The starting design is a 93-residue minibinder that rests its third and fourth helices, the loop between them and a little of its first helix against an ASCH domain-containing protein from the Parcubacteria group. All structures and outcomes here are computed, and none has been checked by experiment.

Target: MEKHFLKIRQRDKFVFDAIKNGGKTIETRAGSVLYNKIEPGDILVFVCGKEKLEKKVVKATHFKSADDMLKYYDYKKIQPFSDSLEEAKKLYDSFTNYKERLKEFGILAFELE

Starting binder: NELEEILEELAGDYDDKFIKRLMKATLKLMKKYGVPKSVVKKVKKAFIFEGAEDILPMQVYQIVKTILKDEKVNKKVLKMILKEIIAYIKKNQ

Computed backbone of the complex, before any changes:
């Protein structure tokens, strides 16, 4: 099993904290060379500034779109800090170039324990 | 392992200017060791795709390792490149 280091920007510390407190049990990333090879049993090491947090991947699922993923999962398991499905969808639209990246490469969802 | 220890020692707020310098130095290093131009372009494209603001120095290492292994770059060449990436991170933090 491999370790994978994932950056969470310090301005997004609330995301890191949600993973830490167990509210966010599903991590998501645009498909890429960094993330496509993450498998169940691997360890994700989240890095936010000088803080680190390890979580085990129990399931990895690839979706063609964020919309498909949000139909499959309860959005609160991905974004417990969001107040509605619409807010969760808007968050994915707010990242620079993320819309184009997701359209071409899809989105990966990692269920964590 | 050594890479994790380096990240712990040098972890913190990474300036995206440092990541951009590391990316540039890495591409030059690959050319120096004779990595095929098509593979160098593939790594450069991956760096642009991820963006310097969104990755750690460790992930620059991981991109190179993954792509060069997938492209079957000579294992000794790959090992030397990865070693020099680690040295660059350690020296220039």
């Amino acid at each position: 099993m491999e370790k994978h280091f994932l950056k969470i920007r310090q301005r997004d510390k609330f995301v890191f904290d949600a993973i830490k407190n167990g509210g966010k049990t599903i991590e998501t990333r645009a498909g890429s060379v960094l993330y496509n090879k993450i498998e169940p049993g691997d360890i994700l090491v989240f890095v936010c500034g000088k803080e680190k947090l390890e979580k085990k991947v129990v399931k990895a699922t690839h979706f063609k779109s964020a919309d498909d993923m949000l139909k499959y999962y309860d959005y609160k398991k991905i974004q417990p800090f969001s107040d509605s499905l619409e807010e969760a969808k808007k968050l994915y639209d707010s990242f620079t170039n993320y819309k184009e990246r997701l359209k071409e490469f899809g989105i990966l969802a990692f269920e964590l324990e | 392992n050594e890479l994790e220890e380096i990240l712990e020692e040098l972890a913190g707020d990474y300036d995206d200017k440092f990541i951009k310098r590391l990316m540039k130095a890495t591409l030059k290093l690959m050319k120096k060791y004779g990595v095929p131009k098509s593979v160098v372009k593939k790594v450069k494209k991956a760096f642009i795709f991820e963006g310097a603001e969104d990755i750690l120095p460790m992930q620059v290492y991981q991109i190179v390792k993954t792509i060069l292994k997938d492209e079957k770059v000579n294992k000794k060449v790959l090992k030397m490149i990865l070693k020099e990436i680690i040295a660059y991170i350690k020296k220039n933090q």

Binder L7, L56 and M58 gather around F5 on a target strand, while binder Q59 hydrogen-bonds to the F5 backbone and to target Y35. Helix 4 runs on along the target loop carrying V33, L34 and K37, and in helix 3, binder F49 lies against target S32, R101 and F105. Each variant is made from the baseline, the best design so far, and compared with it.

The first variant combines D54E, at a loop residue salt-bridged to target R9, with Q59Y, at the glutamine that meets target F5, L34 and Y35. Predicted affinity decreases sharply, and neither mutation is kept. The salt bridge survives, and the tyrosine bonds to the backbone of target F5 and K7, but the bond to Y35 is gone. That loss or the ring's bulk may be responsible, though D54E cannot be ruled out.

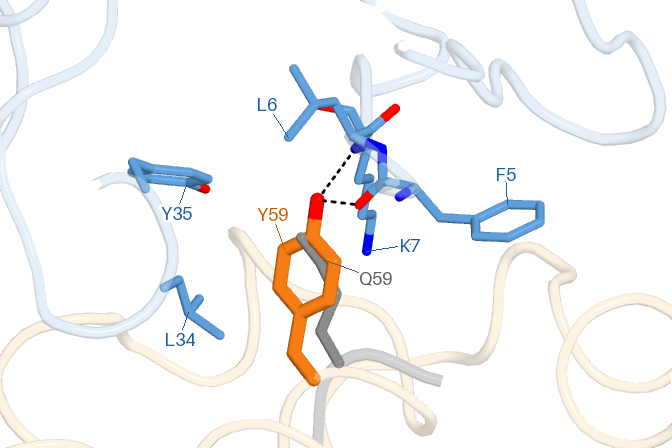
Q59Y beside target F5, K7, L34 and Y35, with the old side chain gray, the new one orange and target residues blue. Dashes in these pictures mark polar contacts in a single prediction; the description keeps to bonds found in a majority of the models.

L7Y replaces the helix 1 leucine that leans on target F5. Predicted binding is essentially unchanged, so leucine stays. Tyrosine also meets F5, apparently to no advantage. Elsewhere binder F49 reaches target G31 and binder E53 pairs with target R11, while binder T66 leaves target V33.

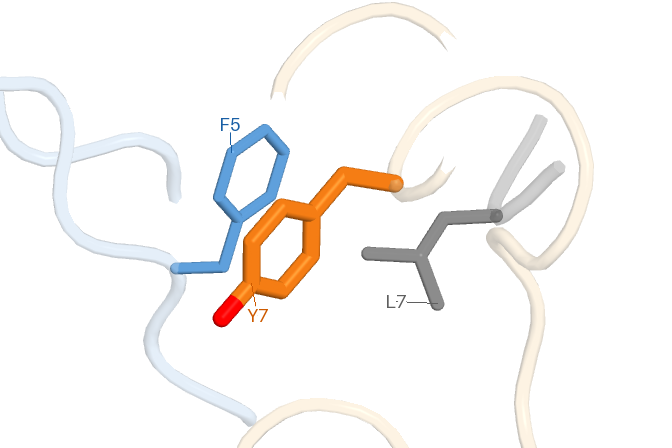
L7Y next to target F5.

Next come G12R, at a loop glycine with no lasting contact, F49L, at the ring against target S32, R101 and F105, and L56I, at the leucine over target F5, K7 and V47. This variant is superior by the score and becomes the baseline. The arginine grazes target V47, the new leucine retains target R101, and the isoleucine keeps its predecessor's partners. Binder D13 also settles against target K7, and binder E53 pairs with target R11. Replacing glycine may steady the loop, but no single mutation can be credited.

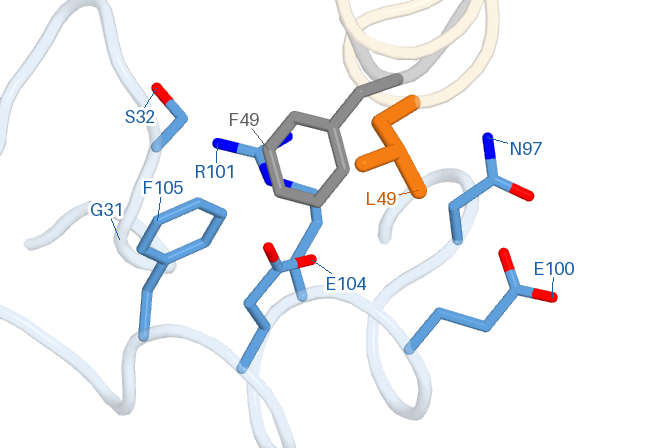
F49L among target S32, N97, E100, R101 and F105.

D13E lengthens a loop aspartate that salt-bridges to target K7 and bonds to the target G49 backbone, while M58Q changes a helix 4 contact with target F5. Predicted binding is improved, and both are carried forward. The glutamate loses the salt bridge but still lies along K7, and it bonds to the backbone of target Q10 as well as G49. The glutamine stays on F5, and binder E8 gains a salt bridge to target K3, despite nearing target E54. Glutamate's longer reach plausibly suits these backbone groups, although M58Q may contribute.

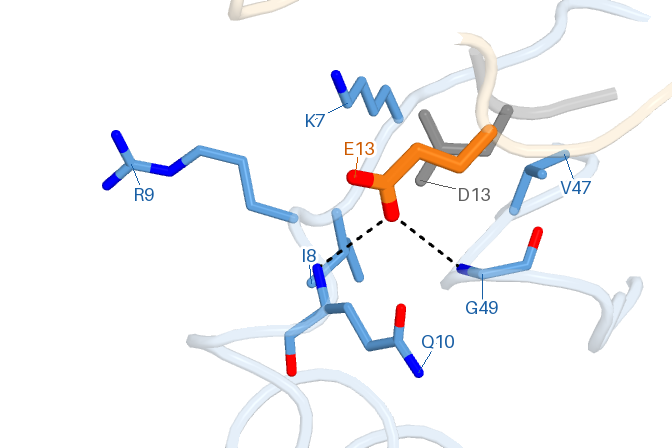
D13E with target K7, Q10, V47 and G49.

E13Y alters that same glutamate, together with E8D in helix 1, where the old residue meets target K3, F5 and K52. The result is expected to be a weaker binder and is dropped. Tyrosine finds no stable partner, and aspartate keeps only the backbone hydrogen bond with K52. New salt bridges elsewhere do not compensate, which suggests that one or both glutamates matter.

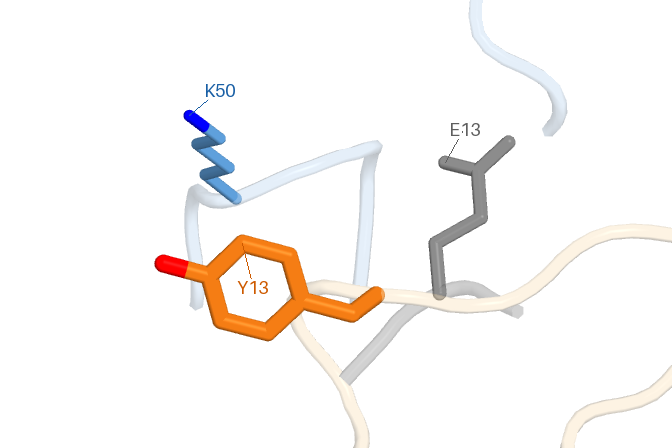
E13Y near target K50, with the old binder laid onto the new pose.

Another variant carries E50D, I55Q and K65E. Binder E50, in helix 3, bonds to target S32 and touches L34; binder I55 skims target K7 and L34 from the loop; binder K65, in helix 4, has no regular partner. It is inferior by the score, and the baseline stands. The aspartate pairs with target R101 but gives up S32 and L34, perhaps for lack of reach. The glutamine only brushes K7 and position 65 stays unengaged, though either could share the blame.

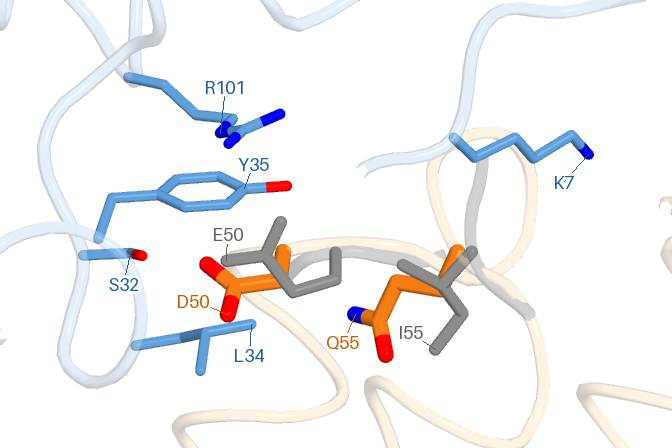
E50D and I55Q with target K7, S32, L34 and R101.

L7Y returns on the present baseline, where the leucine only grazes target F5. Predicted binding is greatly reduced, and the mutation is discarded. Tyrosine makes equally light contact, but neighboring binder E8 loses its hold on target K3, F5 and K52. The earlier L7Y had no E8 salt bridge to disturb, which may be why it was harmless there.

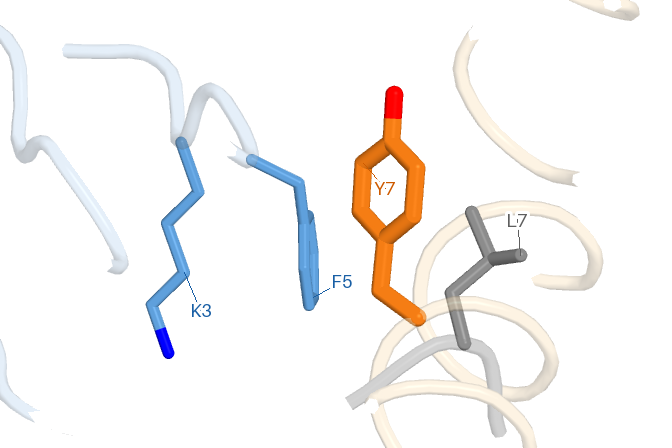
L7Y beside target K3 and F5.

L49Y changes the helix 3 leucine lying against target R101 and F105. Predicted affinity holds about level, and leucine is retained. Tyrosine preserves those contacts and the backbone hydrogen bond with R101, and adds target S32. The site seems to accept a ring without needing one.

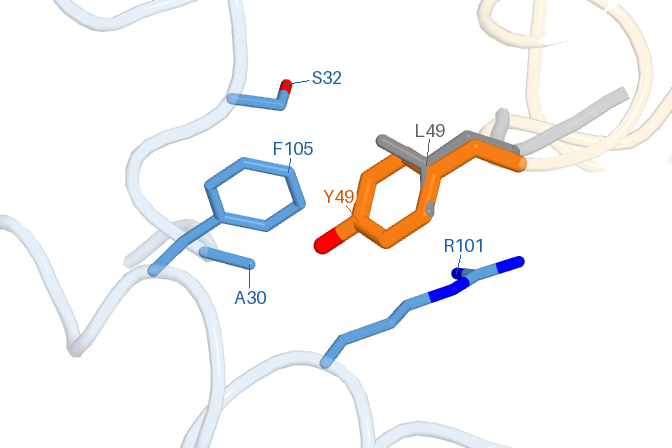
L49Y with target A30, S32, R101 and F105.

L7F revisits the leucine at the edge of target F5, paired with I67A at a helix 4 contact with target V33. Predicted affinity decreases, so both are left behind. Neither new residue holds a contact, binder E8 slips off target F5, and binder I56 leaves target V47. A ring at position 7 may again disturb its neighbor, and alanine is probably too short to cover V33.

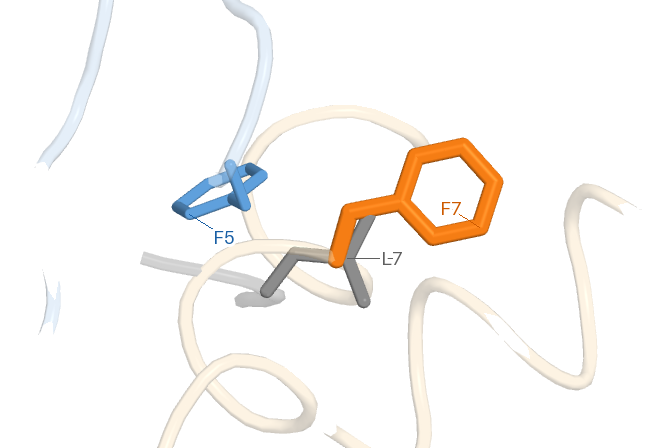
L7F and target F5.

A11L and Q58Y enlarge residues that touch target F5 from a loop and from helix 4, respectively. This variant is far inferior by the score and is not adopted. Both still meet F5, and the leucine reaches target K52, but binder E8 loses target K3, F5 and K52. Crowding around F5 is a reasonable inference, from either mutation or both.

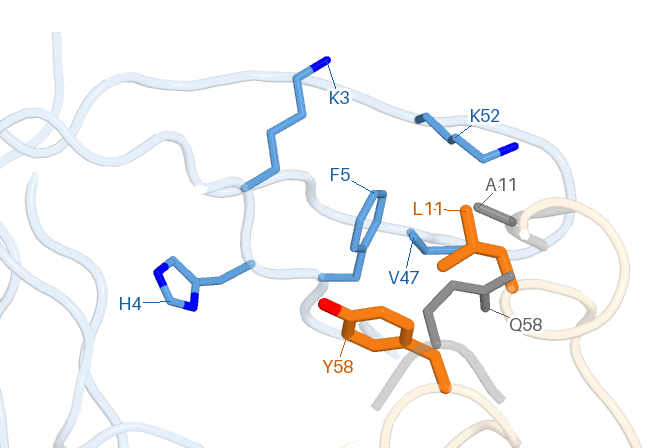
A11L and Q58Y around target K3, F5, V47 and K52.

I55L reshapes the loop side chain that skims target K7 and L34. Predicted binding is about the same, leaving the baseline in place. Leucine is just as peripheral, and new salt bridges from binder E53 to target R9 and R11 bring no evident benefit.

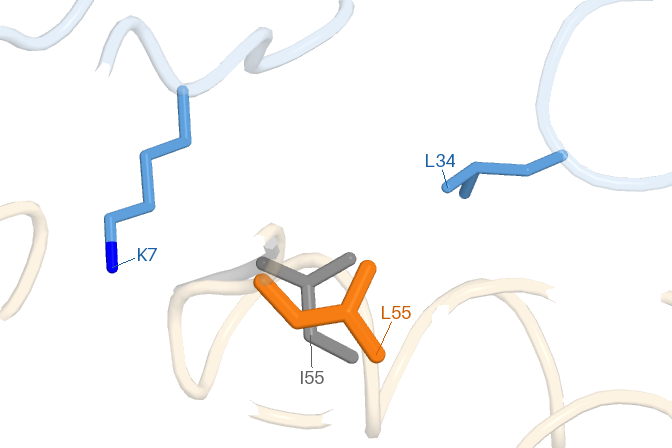
I55L near target K7 and L34.

Q62A trims a helix 4 glutamine resting on target L34. The variant is expected to be a stronger binder and takes over as baseline. Alanine hardly reaches L34, so the contacts do not explain the gain. Possibly a flexible polar side chain costs more than it returns beside that leucine.

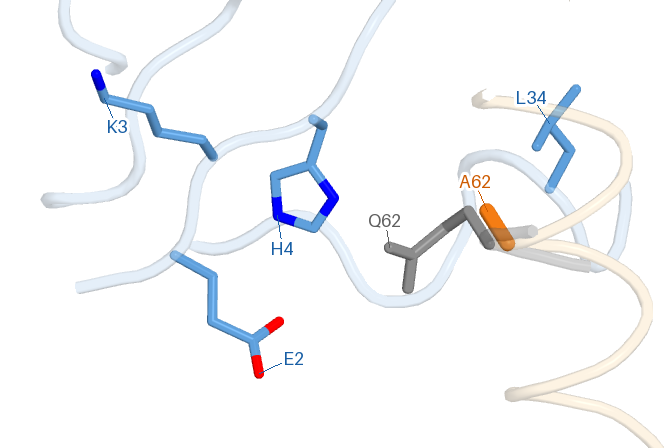
Q62A with target E2, K3, H4 and L34.

V40I adds a carbon to a helix 3 residue that has no persistent target contact. Predicted affinity scarcely moves, and valine remains. Isoleucine is likewise away from the interface, which probably accounts for the indifference.

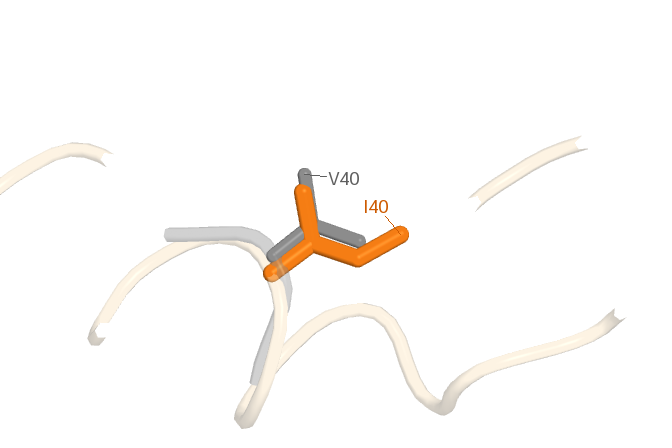
V40I, with no target residue close enough to draw.

A11V puts a branched side chain in place of the loop alanine on target F5. The two are comparable by the score, and alanine stays. Valine adds target V47, but binder E13 loses some contact with target K7 and G49, and binder E8 trades its backbone bond with target K52 for a salt bridge. Gains and losses may cancel.

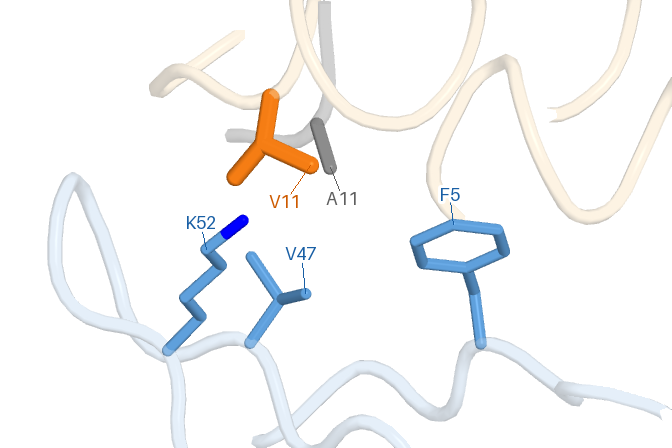
A11V beside target F5, V47 and K52.

E9P changes an unengaged helix 1 residue, while D54N neutralizes the loop aspartate now paired with target R9 and R101. Predicted affinity increases, and both join the baseline. Proline lightly touches target K52, and asparagine exchanges the salt bridges for a hydrogen bond to target T96. Those bridges are evidently dispensable here; the gain could come from the new bond or from proline restraining the backbone.

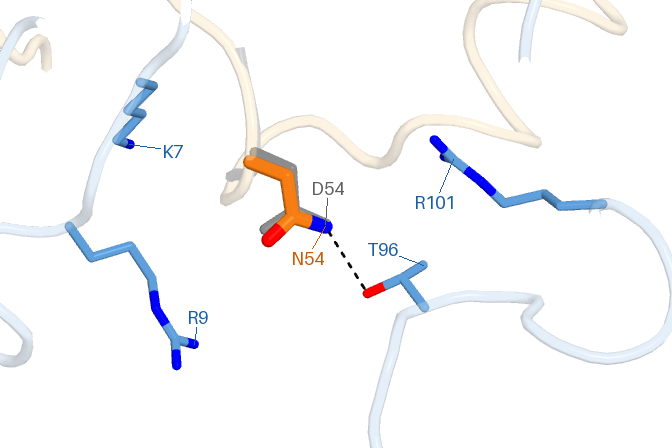
D54N among target K7, R9, T96 and R101.

R12K swaps the loop arginine that brushes target V47, G49 and K50. Predicted binding is effectively unchanged, so arginine is kept. Lysine makes the same glancing contacts, suggesting that nothing here depends on arginine's particular head group.

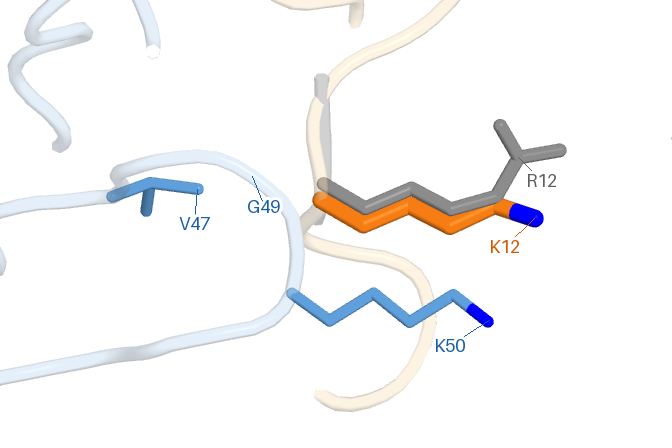
R12K near target V47, G49 and K50.

E50R, E53D and D70M arrive together. Binder E50 engages target S32, L34 and R101, binder E53 makes a backbone hydrogen bond with target K7, and binder D70, in helix 4, pairs with target K37. Predicted binding is severely reduced, and the variant is set aside. The binder can no longer be placed reliably, so new contacts cannot be read. Repulsion between the new arginine and target R101 is plausible, as is loss of the K37 pairing, but neither is isolated.

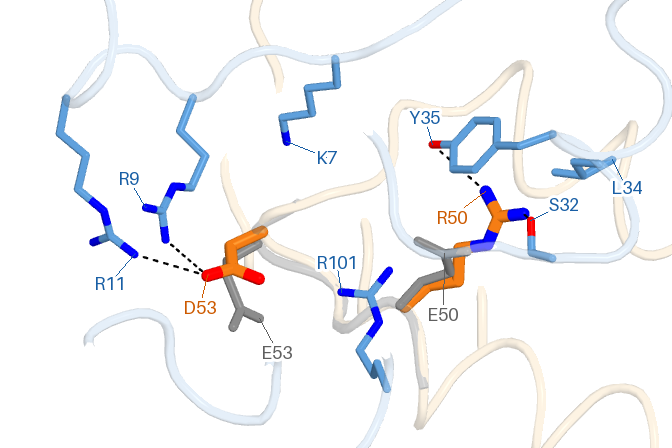
E50R and E53D with target K7, R9, S32, L34 and R101.

The best design carries E9P, G12R, D13E, F49L, D54N, L56I, M58Q and Q62A. It is far superior to the start by the score, and its interface is confidently predicted.

Final binder: NELEEILEPLAREYDDKFIKRLMKATLKLMKKYGVPKSVVKKVKKAFILEGAENIIPQQVYAIVKTILKDEKVNKKVLKMILKEIIAYIKKNQ

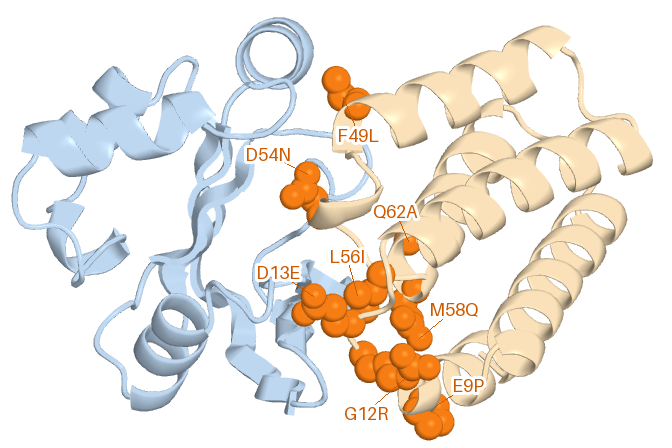
The final complex, with the target pale blue, the binder pale orange and side chains that differ from the start as orange spheres.

The predictions favor a binder that surrounds target F5 and V47 with modestly sized side chains: alanine or valine at binder position 11, an aliphatic residue at 56, and glutamines at 58 and 59, the latter bonding to the target backbone and Y35. Beside this patch they favor glutamate at binder position 8, for target K3, and at 13, for the backbone of target Q10 and G49. Binder I63, T66 and I67 cover target V33 and L34, with a small residue at 62 and binder D70 facing target K37. Toward target R101, the preferred arrangement is leucine or tyrosine at binder position 49, glutamate at 50, and a neutral asparagine at 54 reaching target T96.

They argue against rings at binder position 7 once E8 is engaged. With less certainty, because the mutations came in groups, they also disfavor further bulk around target F5, tyrosine at binder position 13, shorter acids at 8 and 50, and a positive charge at 50. Extra salt bridges alone are a poor guide to predicted affinity on this target.